Q: The target is the enamine deaminase RidA from Streptomyces: MERTAVNPVTWSVEMGFNQGEVVSGHTRTLYISGQTAMNADGKPQHDGDMPAQLALSVGNLEAVLGEAGMSLAHLVRLNVYTTDVDLVFQHYGVLAARLGAAGVAPTTTMLGVTRLAIPGQMVELEGTAVA

The starting design is a 94-residue minibinder: SEIEEKRIKFLREQIRLYEKDIKKIEEKGIEGVDIRMFIMRYSIVKEQVLVLEESLKESDSEELKRIYKQYKEIAERMKKILKKLEKREEEEKQ

Structure prediction before any mutation:
Amino acid sequence: MERTAVNPVTWSVEMGFNQGEVVSGHTRTLYISGQTAMNADGKPQHDGDMPAQLALSVGNLEAVLGEAGMSLAHLVRLNVYTTDVDLVFQHYGVLAARLGAAGVAPTTTMLGVTRLAIPGQMVELEGTAVA
Amino acid sequence: SEIEEKRIKFLREQIRLYEKDIKKIEEKGIEGVDIRMFIMRYSIVKEQVLVLEESLKESDSEELKRIYKQYKEIAERMKKILKKLEKREEEEKQ
Repeated sequence: MERTAVNPVTWSVEMGFNQGEVVSGHTRTLYISGQTAMNADGKPQHDGDMPAQLALSVGNLEAVLGEAGMSLAHLVRLNVYTTDVDLVFQHYGVLAARLGAAGVAPTTTMLGVTRLAIPGQMVELEGTAVA
Repeated sequence: SEIEEKRIKFLREQIRLYEKDIKKIEEKGIEGVDIRMFIMRYSIVKEQVLVLEESLKESDSEELKRIYKQYKEIAERMKKILKKLEKREEEEKQ
């Protein structure tokens, strides 16, 4: 498997994402449902606490990857949905540093939304991974 | 390891880009610098310092030590710039 970053501009690399990415020679694709700050019993955690919700959401994303025999290093696409974009900006390092520790810069879209499906959740992560 | 090599390559490139942009702001000033985007960048650098501190509790890697020191310097320079940006925003609201 080869992954080639496509960056006609480089401003996004500072923020931990590539403008595009070509993936070739992979044999498995993992589509990951949106991850929020839910515990193992399906109870929402950290109401009102954006950095804690980001940390647990990344942890839940990693748990799904791990069950598939993958890690953040296999992540090629990331969508970030939030009810408060400015608050995510203030704490974005929680997500970006985990990606940086894995040495990956998945293509990323961040959007503000009116609400997430689970009450009290302010951020949701949707990923796609390849191996 | 292959994962550690990818991490180091990523962090070196990120450092290079941050140093270039920070130097430009230090030389030319903060006019045209968007505070929200700068806060996002600063958040990344601050958290990277913390993650590297944890990594260095379990590793003697000279490369990670050097990267850690570079991120700390970047963080201090960005903190100074952020203070100027915050002052600008407050004065413009007055």

Where do they meet?

A: Binder helix 1 lies against target Val13, Glu14 and the stretch from Gly100 to Ala105. Helix 2 covers target Met15 and a helical surface from Phe89 to Ala97. The structures and binding outcomes discussed here are all computer predictions, with nothing measured.

Q: The starting design is the current lead. On its helix 2, Ser43 hydrogen-bonds to the backbone of target Tyr92 and Gly93. What does S43H do?

A: Predicted affinity falls. His43 bonds to the backbone of target Gln90 instead, while binder Met37 and Ile39 lose their packing against target Phe89 and Gln90. The ring probably needs more room than this spot offers.

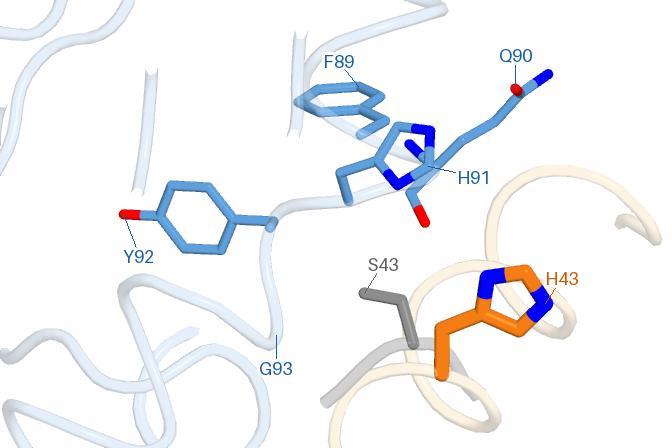
S43H beside target Phe89 to Gly93, with the old side chain gray, the new one orange and target residues blue. Only one of the repeated predictions is pictured each time, with dashes for its possible hydrogen bonds; the text follows the consensus of the predictions, so the two can differ.

Q: What about K6L with I44V? Lys6 on helix 1 grazes target Gly103, and Ile44 on helix 2 rests against target Met15, Tyr92 and Ala96.

A: This mutant ranks worse. Leu6 remains at the fringe, and Val44 keeps only Ala96 of those partners. Lost hydrophobic contact at position 44 is the likelier cause, though neither mutation is tested alone.

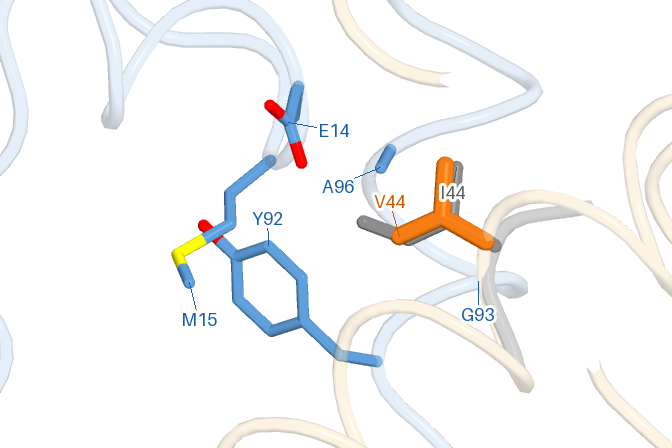
I44V with target Met15, Tyr92 and Ala96.

Q: Asp21 on helix 1 sits near the like charge of target Glu14, and Glu47 on helix 2 lies over target Gly93, Val94 and Ala97. How do D21S and E47M fare?

A: The ranking is essentially unchanged, so the current lead stays. Ser21 hydrogen-bonds to Glu14, and Met47 keeps the same neighbors. Relieving the apparent repulsion brings no net gain in this pairing.

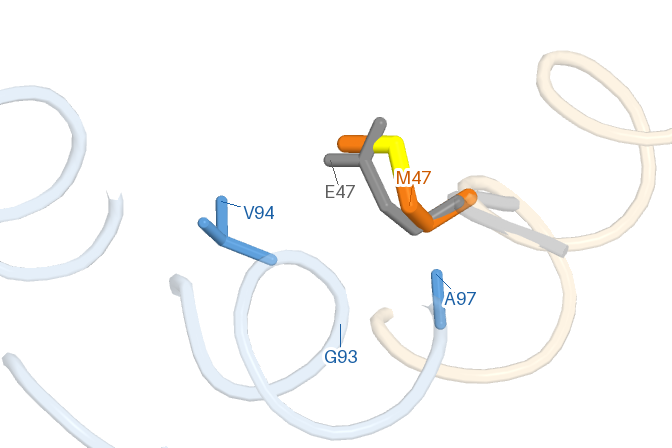
E47M against target Gly93, Val94 and Ala97.

Q: Suppose R7D is combined with S43L. Arg7 on helix 1 touches target Ala101, and binder Ser43 has its backbone bonds.

A: The calculation strongly disfavors the pair. It gives no reliable placement of the binder, so there are no contacts to interpret. Leucine cannot supply serine's side-chain hydrogen bonds, but the charge reversal could also contribute.

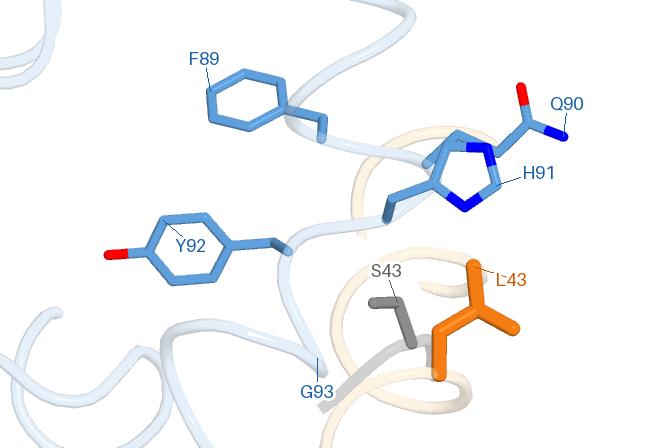
S43L with target Phe89 to Gly93.

Q: And M40R with E47Q? Met40 on helix 2 nestles among target Met15, Phe89 and Tyr92, while binder Glu47 covers target Gly93, Val94 and Ala97.

A: Predicted affinity falls sharply, and the binder's position is again uncertain. Putting a charge into that hydrophobic patch is a plausible cause, although the two mutations are not separated.

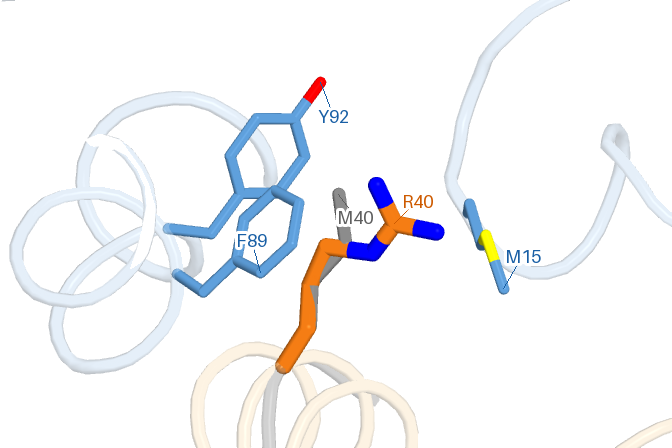
M40R with target Met15, Phe89 and Tyr92.

Q: Gln14 on helix 1 hydrogen-bonds to the backbone of target Glu14. What happens with Q14F?

A: The modelled interaction gets much weaker. Phe14 leans on target Val13 and Gly16, but its ring cannot make that hydrogen bond. The added packing seems a poor substitute.

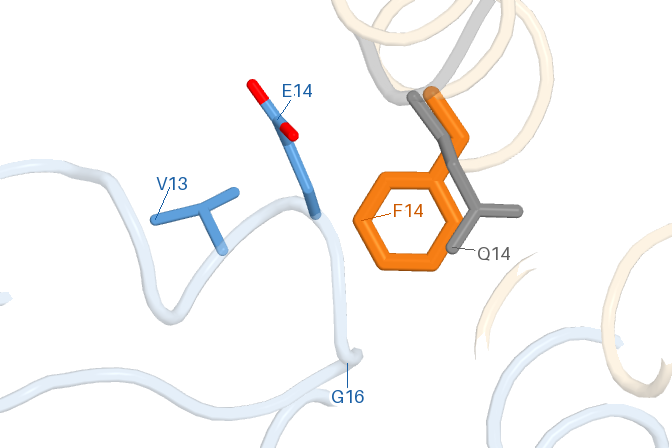
Q14F near target Val13, Glu14 and Gly16.

Q: What if S43V and E47Q come together, replacing the serine bonded to target Tyr92 and Gly93 and the glutamate over Gly93, Val94 and Ala97?

A: The predicted effect is negative. Val43 only brushes target Phe89 and Gln90, while Gln47 contacts Tyr92 and bonds to the Gly93 backbone. The binder shifts, and its Met37 leaves target Met15. Losing the serine hydroxyl may loosen the alignment of helix 2.

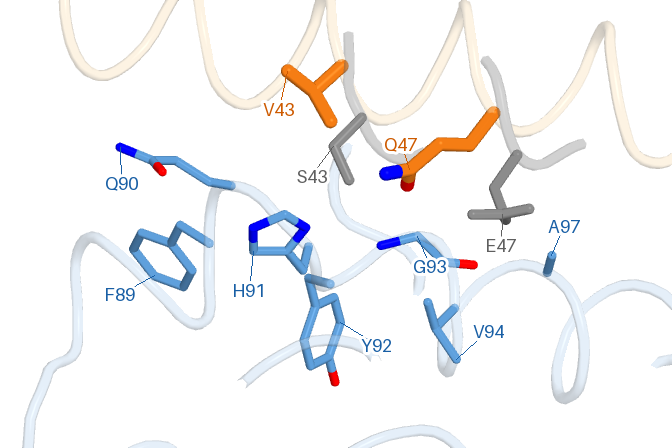
S43V and E47Q along target Phe89 to Val94 and Ala97.

Q: Phe10 on helix 1 spans target Gly16, Gly100, Gly103, Val104 and Ala105. How does F10L compare?

A: Predicted affinity rises, and this mutant becomes the current lead. Leu10 keeps just Gly103 and Val104, but binder Ile3 now reaches target Ala73 and Ala102. Binder Gln14 also moves its backbone bond from target Glu14 to Val13. Leucine's shape may let the helix settle more comfortably.

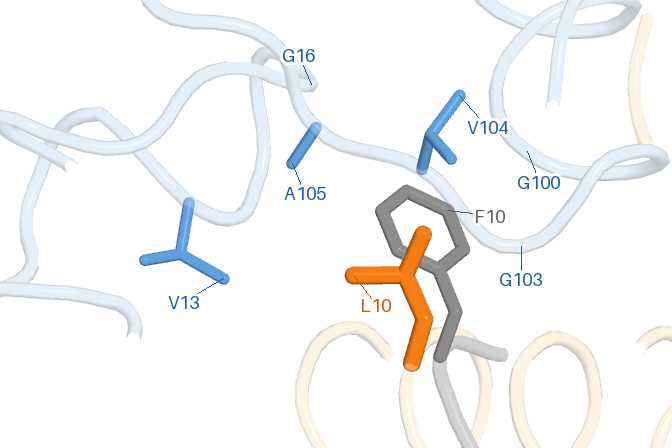
F10L among target Gly16, Gly100 and Gly103 to Ala105.

Q: On that background, what of Y18D with Q48M? Tyr18 on helix 1 lies against target Glu14 and bonds to its backbone, and Gln48 on helix 2 skims target Ala97 and Gly100.

A: The calculation disfavors it. Met48 makes fuller contact with both neighbors, but Asp18 trades tyrosine's interactions for a negative charge beside Glu14, and binder Ile3 loses its contacts. Those costs probably outweigh the new packing.

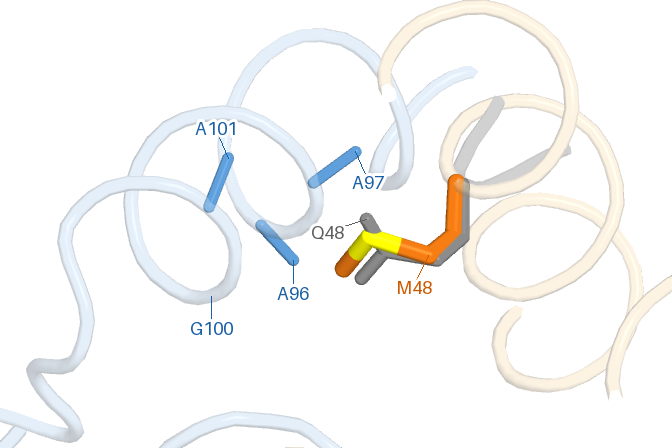
Q48M near target Ala97 and Gly100.

Q: Binder Lys6 only just reaches target Gly103. What does K6E change?

A: Predicted affinity holds level, and the mutation is not kept. Glu6 makes the same marginal contact, suggesting that charge matters little at this edge.

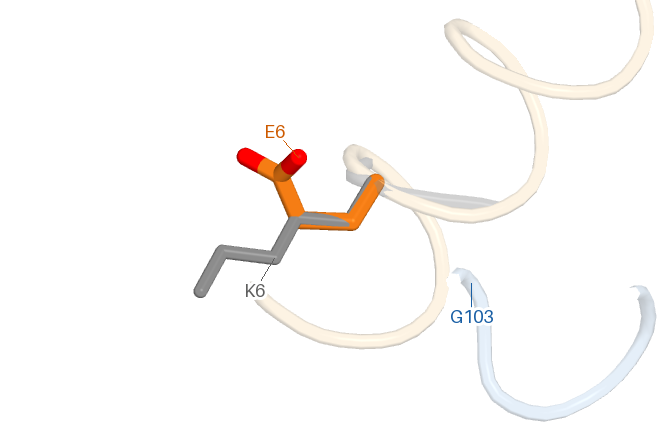
K6E beside target Gly103.

Q: What about M40W, where the binder's methionine meets target Met15, Phe89 and Tyr92?

A: It ranks about the same, so methionine stays. Trp40 keeps those partners and adds target Phe17 and Met110, but binder Met37 loses target Met15 and binder Ile44 loses target Gly93. The gains and losses may cancel.

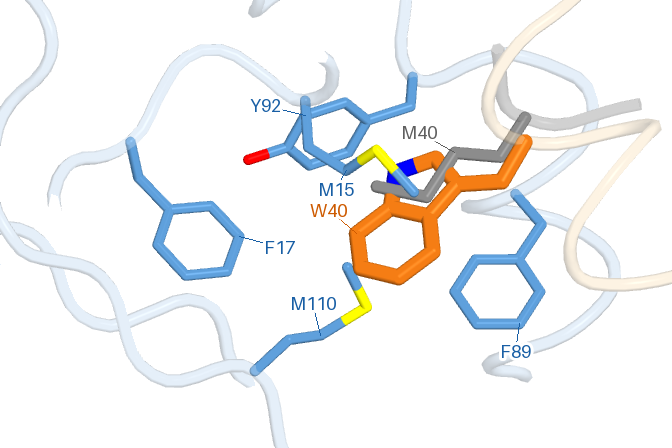
M40W among target Met15, Phe17, Phe89, Tyr92 and Met110.

Q: In the current lead, Arg36 on helix 2 touches target Asp86. How does R36M do?

A: The predicted effect is neutral, and arginine is retained. Met36 contacts both Asp86 and target Phe89, so the positive charge appears dispensable.

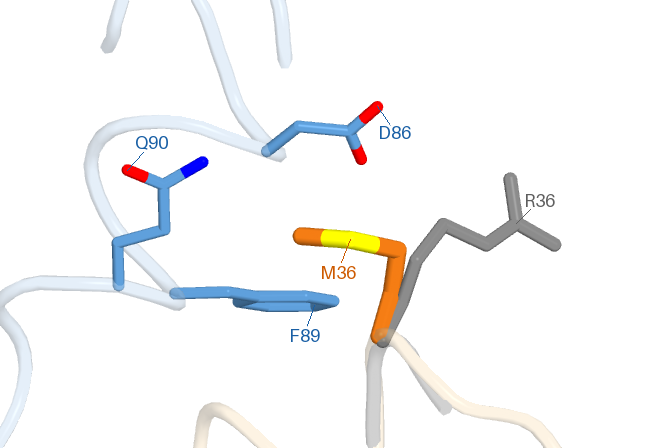
R36M with target Asp86, Phe89 and Gln90.

Q: Binder Leu10 rests on target Gly103 and Val104. What follows from L10I?

A: The modelled interaction gets weaker. Ile10 has the same partners, so the contacts do not explain it. Branching closer to the backbone may fit this helix position less well.

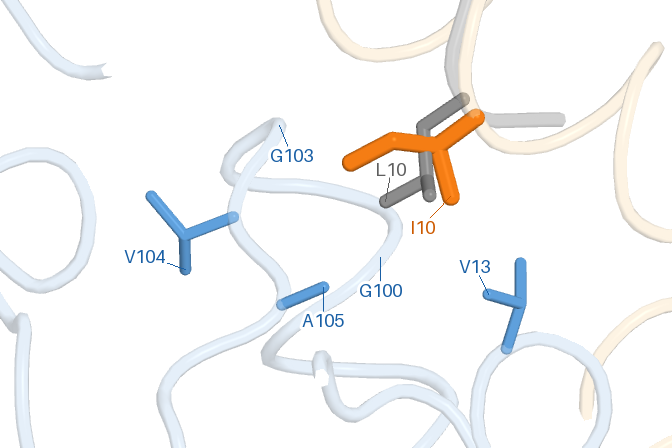
L10I near target Gly103, Val104 and Ala105.

Q: Binder Gln14 and Tyr18 touch target Val13 and Glu14 respectively, each bonding to the backbone. What do Q14K and Y18K do together?

A: This mutant ranks far worse. Lys14 scarcely reaches target Gly100, Lys18 scarcely reaches Glu14, and binder Ile3 and Leu10 lose packing too. Positive charge near a glutamate apparently cannot replace well-placed hydrogen bonds.

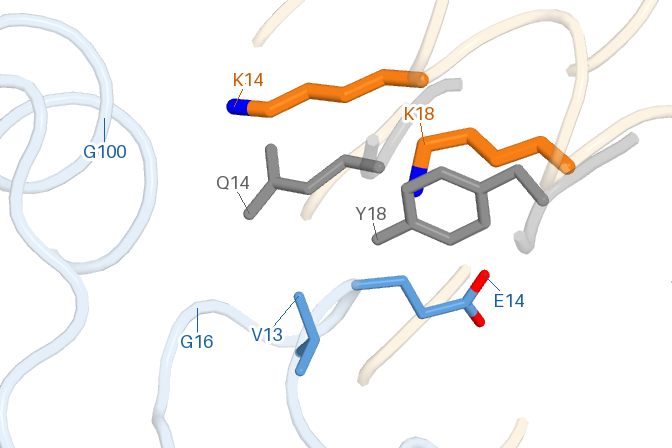
Q14K and Y18K with target Val13, Glu14, Gly16 and Gly100.

Q: And M40L with R41K? Binder Met40 sits among target Met15, Phe89 and Tyr92, and its neighbor Arg41 touches Met15 and forms a salt bridge with target Glu14.

A: The calculation favors the pair, and both join F10L in the current lead. Leu40 keeps the hydrophobic partners and Lys41 keeps the salt bridge. No new contact accounts for the gain. Leucine may fill the patch with less flexibility to lose, but the credit cannot be divided.

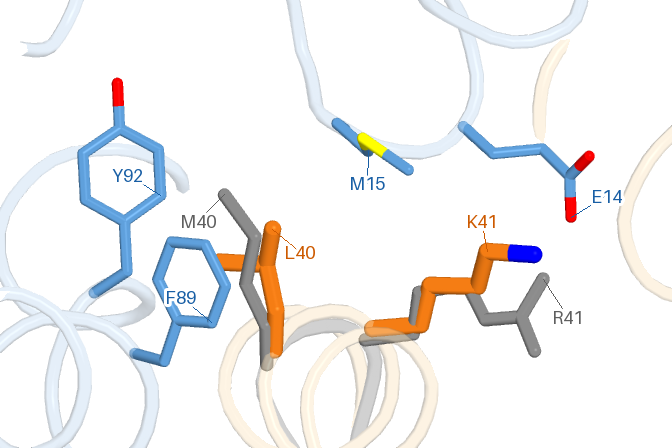
M40L and R41K with target Glu14, Met15, Phe89 and Tyr92.

Q: Met37 on helix 2 contacts target Met15 and Phe89, while binder Gln48 grazes target Ala97 and Gly100. What about M37F with Q48T?

A: The modelled interaction gets stronger, and both mutations are carried forward. Phe37 has the same partners as methionine, Thr48 brushes Ala97, and binder Leu10 gains target Ala105. A rigid aromatic ring may suit Met15 and Phe89, though Q48T could contribute as well.

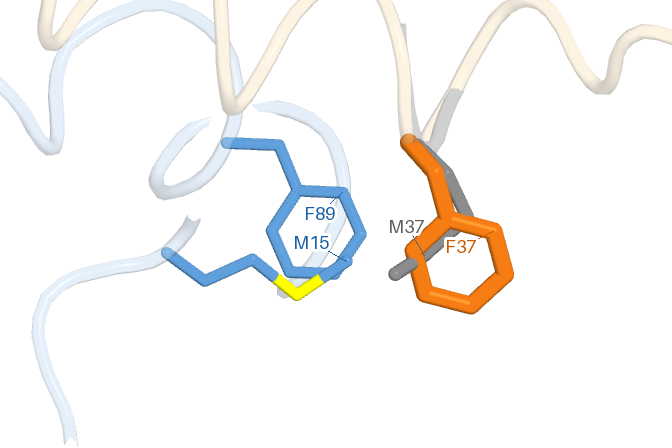
M37F against target Met15 and Phe89.

Q: Binder Leu10 now covers target Gly103, Val104 and Ala105, and Val51 on helix 2 touches target Ala97. How do L10N and V51L fare?

A: The predicted effect is strongly negative. Asn10 bonds to the backbone of target Gly100 but gives up the loop packing, while Leu51 adds target Arg98. Binder Ile3 and Gln14 also lose packing. A polar residue at position 10 probably unsettles helix 1, though its effect is not isolated.

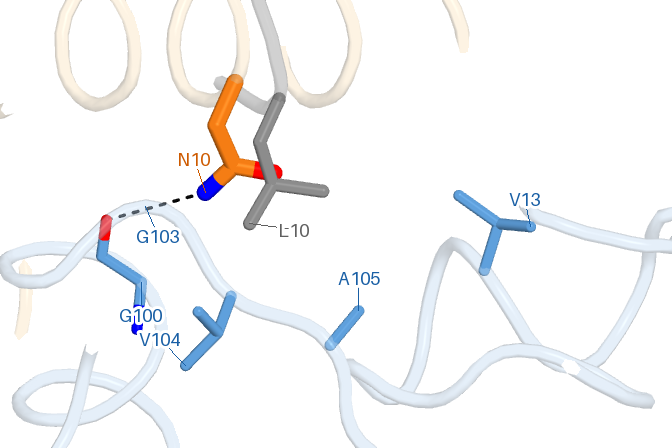
L10N near target Gly100 and Gly103 to Ala105.

Q: Which design is best overall?

A: The one carrying F10L, M37F, M40L, R41K and Q48T ranks far better than the start and has a confidently predicted interface. Its sequence is: SEIEEKRIKLLREQIRLYEKDIKKIEEKGIEGVDIRFFILKYSIVKETVLVLEESLKESDSEELKRIYKQYKEIAERMKKILKKLEKREEEEKQ

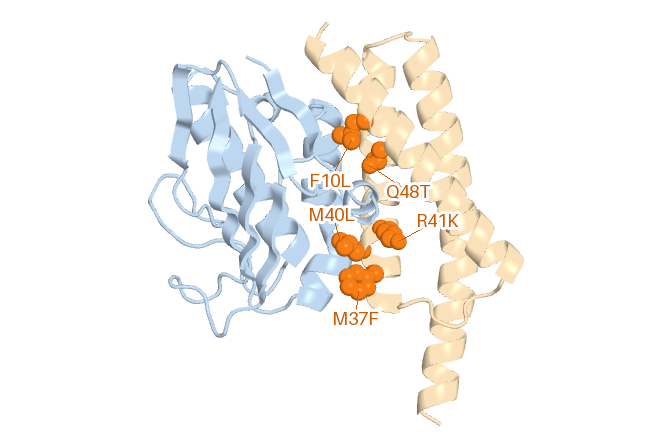
The whole final complex, with the target pale blue, the binder pale orange and side chains that differ from the start as orange spheres.

Q: So what does this target want from a binder?

A: On helix 2, the predictions favor hydrophobic side chains around target Met15, Phe89 and Tyr92, with Phe37, Leu40 and Ile44 in the best combination. Beside them, they favor a small Ser43 bonding to the target backbone, while Lys41 maintains the salt bridge to target Glu14. On helix 1, they favor Leu10 against the target's Gly103 to Ala105 loop, with Gln14 and Tyr18 bonding to the backbone of target Val13 and Glu14.

The predictions argue against replacing those backbone-bonding side chains or putting isoleucine at binder position 10. Paired mutations also caution against a polar residue at 10, a charge at 40 and a shorter side chain at 44. Changes at 6 and 36 make little difference, and extra contacts alone do not ensure higher predicted affinity.